# Changing a minibinder against a polymerase nucleotidyl transferase domain

The starting design is an 80-residue minibinder set against a polymerase nucleotidyl transferase domain-containing protein from Verrucomicrobiae.

Target sequence: MKIGFDNLAMARVCRAHGVAKLESFGSVLRADFRPDSDVDLLATLRPEAESRTGLLEWVGLREELADLFGRPVDLLSRPLVERSRNPFRKAAILNHTETLYAEG

Starting binder: MRREEREEREEREEEIVERLELAIRRFVHGFRGPDGAPEAIEIIRAEVRRLAAVLSPRPLRRLRRIARRSIREIRRRARQ

Computed backbone of the complex, before any changes:
């Protein structure tokens, strides 16, 4: 079952961090999602934001998203997952996503 | 101008590494699932690569030590 979130607040956070697309995956998309489950998110940054985004900025984005959802967030980079050498992991994540935010 | 300026630069670089060490600790403490370990490790490695081009040798050696410890910790948590 999906959890609710404020679309305007989501858009503000994503724009401030240069996120082009934010997707959910994992347990939040399944029937076994629990009130205390982490939210699994997959982010694609705009190219110019990628070059500016170090580890400090990444942690900040994760924390802001966690505040938005009111629960812990696992935040993955879509390009890094796409480059994974583990085909089962790649398929498990990329083939079952739901778009939460997309610019434009 | 060379020695005094070099020492000031290295001091600023050490401060950058200290700030990054704190960020890495928060990043590792927020690590929640073993499934994310490869991506978490790559994020740390990418940051080290980015700074290796600009840091002086001593701050860079320190950053590499911090990264190695953090990667070991991520792997340890992923096995639990």
């Amino acid at each position: 079952m999906k959890i609710g979130f404020d679309n305007l607040a989501m858009a503000r956070v994503c724009r401030a961090h240069g996120v082009a697309k934010l997707e959910s995956f994992g347990s939040v998309l399944r029937a076994d999602f629990r009130p205390d489950s982490d939210v699994d998110l997959l982010a694609t940054l705009r190219p110019e934001a990628e070059s500016r985004t170090g580890l400090l900025e990444w942690v900040g984005l994760r924390e802001e998203l966690a505040d938005l959802f009111g629960r812990p967030v696992d935040l993955l980079s879509r390009p890094l997952v796409e480059r994974s050498r583990n085909p089962f992991r790649k398929a498990a994540i990329l083939n079952h996503t739901e778009t939460l935010y997309a610019e434009g | 101008m060379r020695r005094e300026e070099r020492e000031e630069r290295e001091e600023r670089e050490e401060e950058i590494v200290e700030r990054l060490e704190l960020a890495i600790r928060r990043f590792v403490h927020g690590f929640r699932g073993p499934d994310g370990a490869p991506e978490a490790i790559e994020i740390i490695r990418a940051e080290v690569r980015r700074l290796a081009a600009v840091l002086s040798p001593r701050p860079l050696r320190r950053l590499r030590r911090i990264a190695r410890r953090s990667i070991r910790e991520i792997r340890r948590r992923a096995r639990q």

The structures and binding effects described here are a model's plausible estimates, and none has been measured.

The binder docks with two helices and the loop between them. On its first helix, A23, I24 and F27 cover a hydrophobic patch formed by target L55, L56, W58 and V59, while R26 pairs with target E63. In the loop, binder R32 lies against target D38 and P72, and binder D35 makes a backbone hydrogen bond to target R89. The second helix brings E39 to target R89, E42 to target L80, and I43 and E47 to target L55.

Each change is made in the binder and compared with the reference, the best design so far.

## E39->L and E42->K

What happens when two glutamates on the second helix become leucine and lysine? The predicted effect is negative. In the reference, both touch target L80, and E39 also contacts target V81 and forms a salt bridge with target R89. Leucine cannot make that bridge, but the new design has no reliable placement, and the two changes cannot be separated.

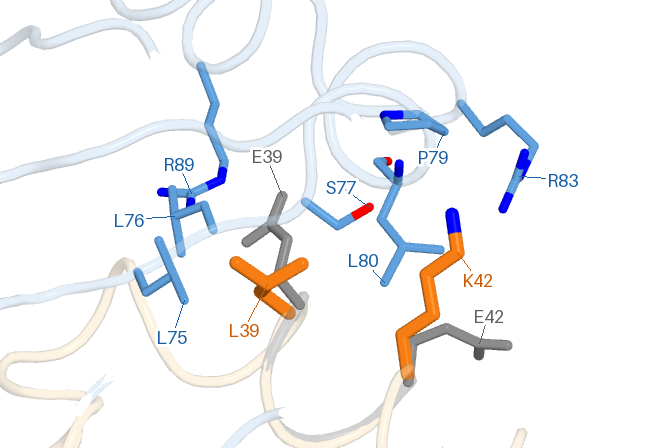
E39->L and E42->K overlaid on the earlier pose near target L80 and R89, with old side chains gray, new ones orange and target residues blue. Each close-up shows one of several predicted models, with close polar atoms joined by dashes; some don't hold up in repeat predictions, and the text doesn't count them.

## G30->D

How does aspartate fare in place of G30 on the first helix? Its predicted effect is negative. The glycine only grazes target R62. An acid might pair with that arginine or be repelled by neighboring target E63, but the docking becomes too uncertain to reveal a cause.

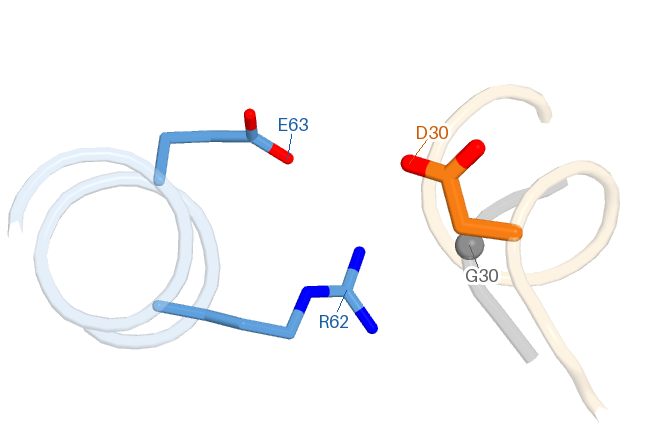
G30->D beside target R62 and E63.

## E39->L

What does E39->L do alone? The predicted effect is again negative, with no dependable pose. Leucine could suit target L80 and V81, but it offers no charge to target R89, which suggests that hydrophobic contact alone is not enough here.

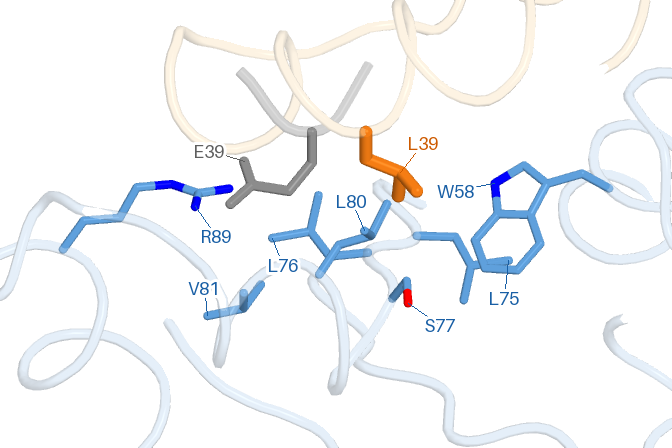
E39->L near target L80, V81 and R89.

## R19->I and G36->Q

What follows from isoleucine at 19 on the first helix and glutamine at 36 in the loop? Together they have a negative predicted effect. R19 originally brushes target L56, and G36 brushes target L76 and R89. The model cannot place the new design with confidence, leaving the cause open.

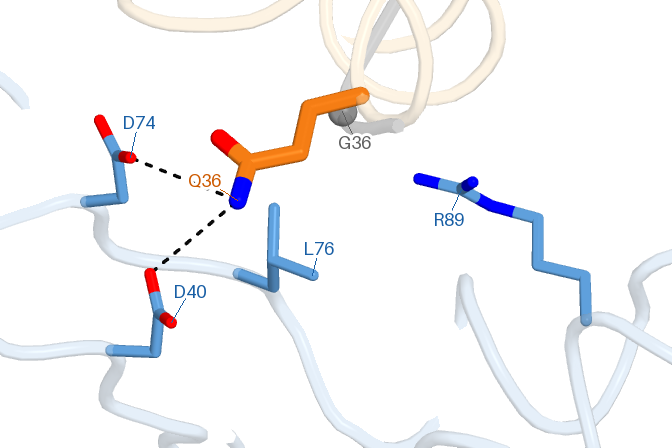
G36->Q near target D40, D74, L76 and R89.

## E39->Y and E47->K

How does tyrosine at 39 combine with lysine at 47? The prediction is negative, and the pose is unsettled. E39 had the bridge to target R89, while E47 rested on target G54 and L55 and hydrogen-bonded to the latter's backbone. Either replacement could be responsible.

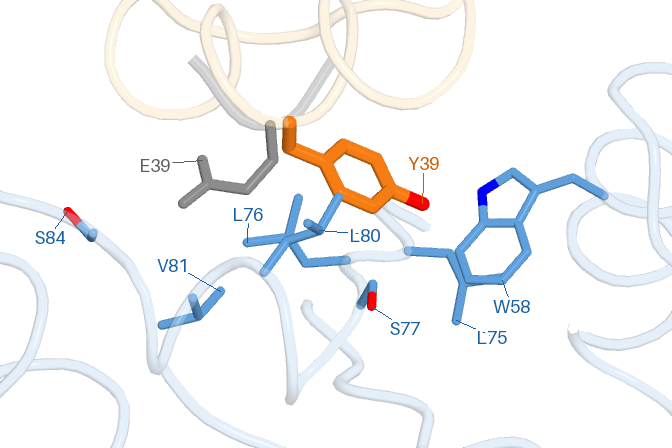
E39->Y near target L76, L80, V81 and S84.

## R19->Y and I44->A

What if R19 becomes aromatic while I44, on the second helix, shrinks to alanine? This pair has a negative predicted effect. The old residues only skim target L56 and L55, respectively, and no trustworthy pose emerges to explain the result. The starting design is still the reference.

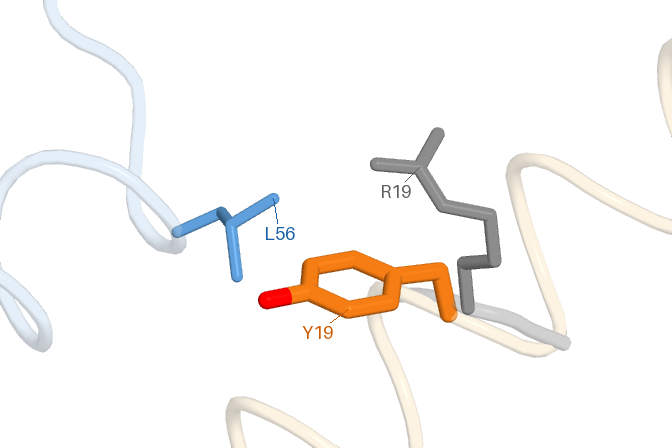
R19->Y overlaid on the earlier pose beside target L56.

## D35->Q and E39->Y

How does tyrosine at 39 fare alongside glutamine at loop position 35? The predicted effect is positive, and both changes are carried forward. Y39 gives up the salt bridge but spreads across target L76, L80, V81, S84 and R89, with a hydrogen bond to that serine. Q35 loses the backbone bond to target R89 and only brushes target R89, A92 and I93. The ring's broad contact may help, although neither change can be credited alone.

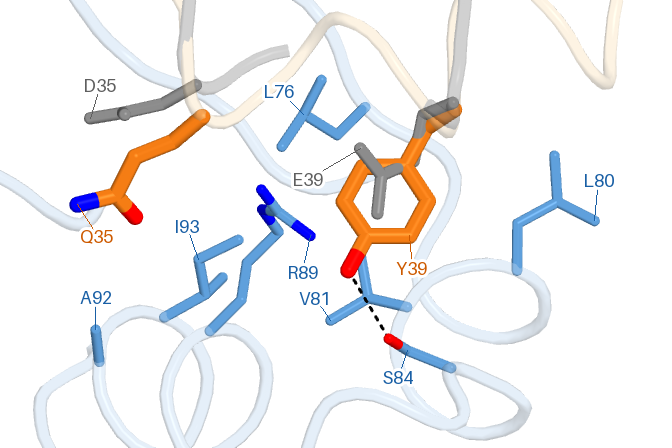
E39->Y and D35->Q among target L76, L80, V81, S84, R89, A92 and I93.

## G36->N

What does asparagine do at loop position 36? Its predicted effect is strongly positive, and this design becomes the reference. Where glycine hardly reached target L76, N36 nestles against it and hydrogen-bonds to target D40, D74 and R89. An amide both donates and accepts hydrogen bonds, which suits this mixture of acidic and basic partners.

Binder R32 and G33 also gain backbone bonds to target D74, and binder Q35 settles against target R89. A better anchored loop seems to outweigh two lost contacts, binder P38 with target R89 and binder Y39 with target L80.

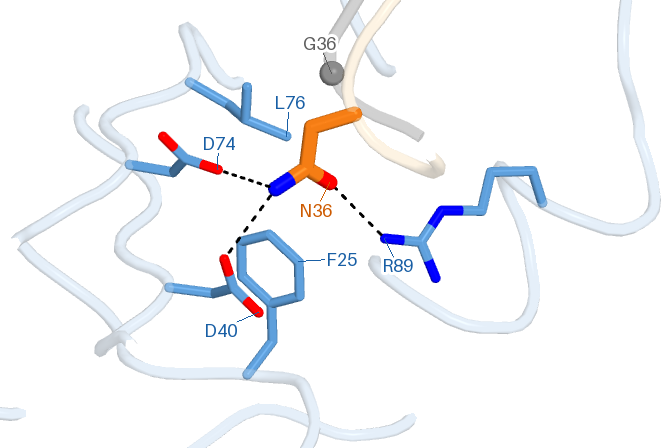
G36->N among target F25, D40, D74, L76 and R89.

## Y39->E

What happens if position 39 now returns to glutamate? The predicted effect is positive, and the change is kept. Tyrosine's contacts with target V81 and S84 go, but E39 still lies against target L76 and I93 and restores the salt bridge to target R89. Binder Q35 trades its packing on that arginine for a backbone hydrogen bond. With this loop, charge pairing appears to be worth more than a broad aromatic surface.

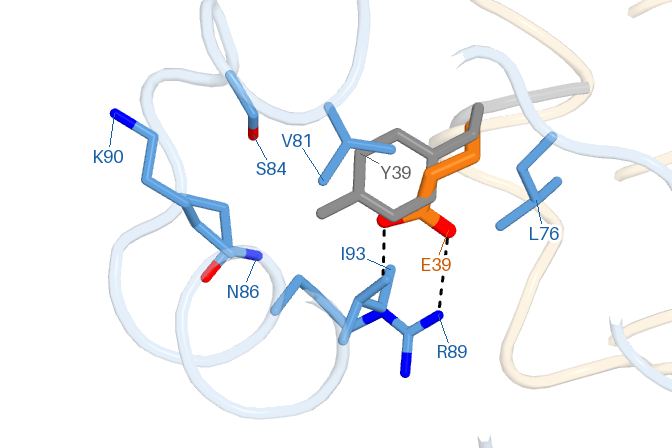
Y39->E near target L76, S84, R89 and I93.

## A23->L

How does leucine compare with alanine at 23 on the first helix? The predicted effect is strongly negative. L23 keeps alanine's contacts with target L55 and L56 and adds target V59. However, binder F27 comes away from target W58, and binder E39 exchanges packing on target I93 for packing on target R89. The extra bulk may keep the helix from seating closely.

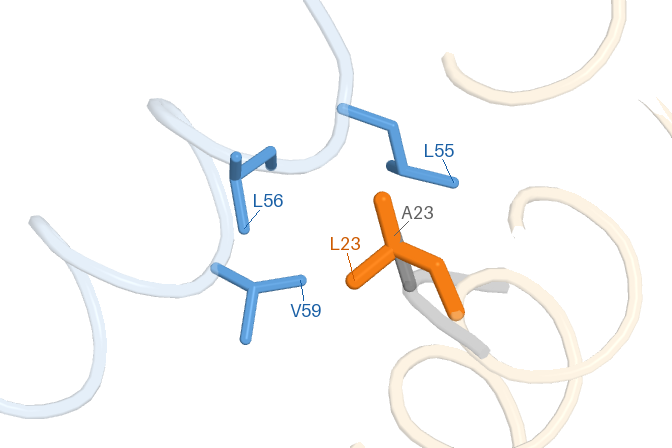
A23->L against target L55, L56 and V59.

## R26->P

What does proline do at 26 on the first helix? It has a large negative predicted effect. The backbone bond to target R62 survives, but arginine's contact with target V59 and its bridge to target E63 disappear. Binder R32 also leaves target P72. Proline lacks the amide hydrogen that helices rely on, so distortion may contribute.

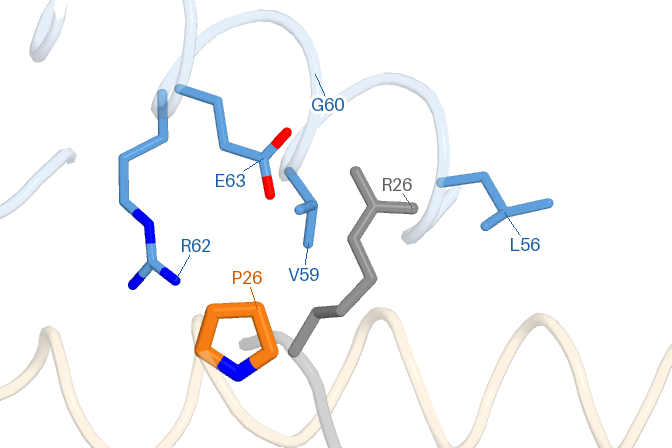
R26->P near target V59, R62 and E63.

## E39->Q

What if E39 becomes its uncharged counterpart, glutamine? The prediction is sharply negative. Q39 touches target L76 and L80 but loses target I93 and the bridge to target R89. Binder I43 gains contact with target L55, while binder N36 loses its bond to target D40 and binder R26 leaves target V59. Since the two side chains are similar in shape, the charge is probably what matters.

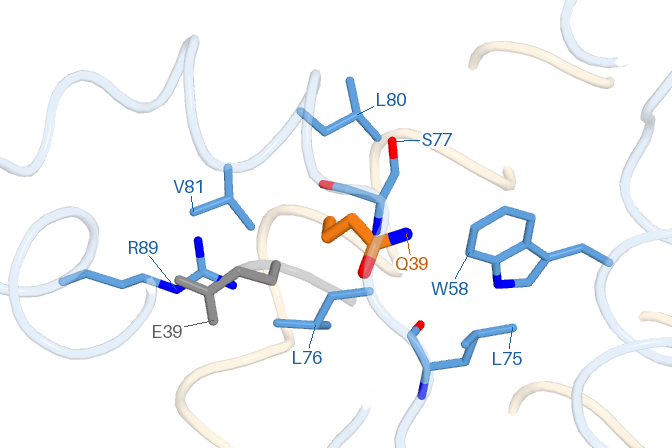
E39->Q near target L76, L80 and R89.

## L20->E

How does glutamate fare in place of L20 on the first helix? The predicted effect is positive, giving a new reference. Leucine rested against target L55, whereas E20 only grazes it. A polar residue may suit the edge of this patch, but the contacts do not explain the gain.

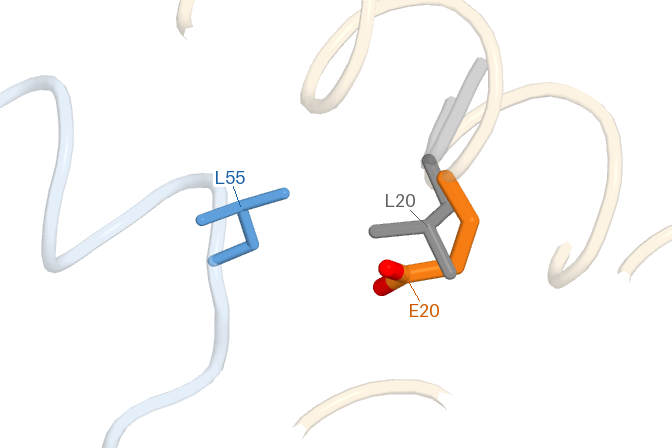
L20->E beside target L55.

## R26->I

What does isoleucine do at 26? The predicted effect is neutral, so the reference keeps R26. I26 retains the contact with target V59 and the backbone bond to target R62. The bridge to target E63 is lost, as is binder E42's contact with target L80. That bridge therefore looks dispensable, and proline's cost more likely came from backbone strain or lost packing.

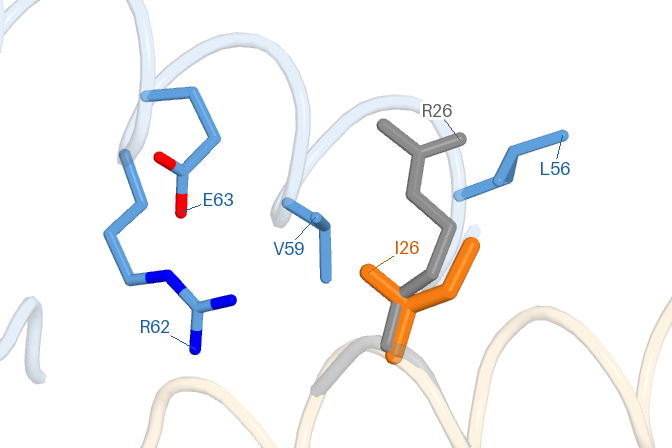
R26->I near target V59, R62 and E63.

## E20->D

Does the length of the acid at 20 matter? The predicted effect of E20->D is neutral, and E20 stays. Both acids just brush target L55, and a new contact between binder R50 and target G54 brings no evident benefit.

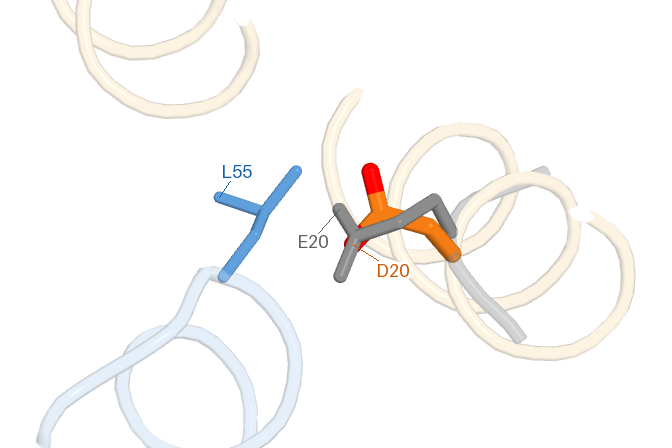
E20->D beside target L55.

## E20->L and F27->M

What comes of leucine at 20 together with methionine at 27? The predicted effect is heavily negative. L20 lies against target L55 and L56, but M27 retains only target V59, losing the ring's contacts with target L55 and W58 and the backbone bond to target R62. Binder A23 shifts from target L55 toward V59, binder E39 leaves target I93, and binder A46 leaves target L80. Losing the ring is a plausible cause, though E20->L also undoes an earlier gain.

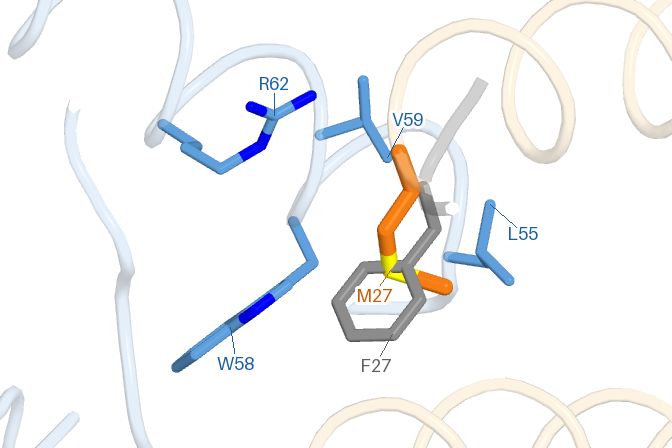
F27->M near target L55, W58, V59 and R62.

## A23->L and R49->Y

How does leucine at 23 fare with tyrosine at 49 on the second helix? Their predicted effect is strongly negative. L23 touches target L55 and L56, as alanine did. R49 skimmed target L80, but Y49 finds no lasting partner, and binder A46 loses target L80 too. A23->L was costly alone, so the tyrosine need not be the cause.

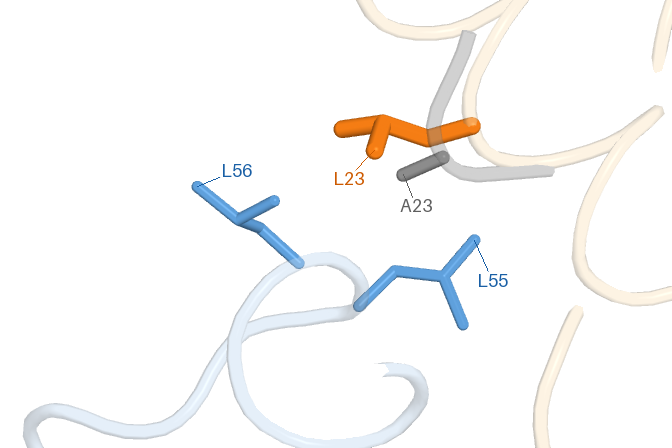
A23->L against target L55 and L56.

## What the target wants

The best design carries L20->E, D35->Q and G36->N, with E39 restored. It is predicted to be far better than the start, and its interface is modelled with confidence.

Best binder: MRREEREEREEREEEIVEREELAIRRFVHGFRGPQNAPEAIEIIRAEVRRLAAVLSPRPLRRLRRIARRSIREIRRRARQ

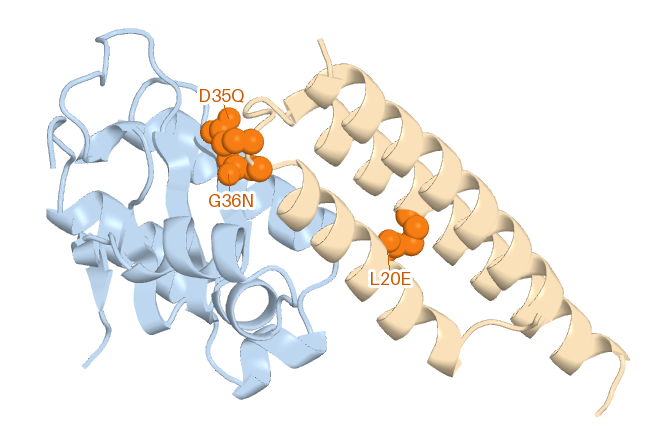
The whole complex, with the target pale blue, the binder pale orange and side chains that differ from the start as orange spheres.

The predictions favor a close fit over target L55, L56, W58 and V59, with a small residue at binder 23 and, probably, an aromatic ring at 27. Binder I24, I43 and E47 complete that contact, though none was changed alone. At the edge, binder 20 does better with an acid than with leucine, and binder 26 accepts arginine or isoleucine.

The clearest predicted gain comes from asparagine at binder 36, which links target D40, D74 and R89 while neighboring loop residues bond to target D74. Beside it, the predictions favor glutamate at binder 39, paired with target R89. They argue against removing that charge once the loop is anchored, and against leucine at binder 23, proline at 26 and aspartate at 30.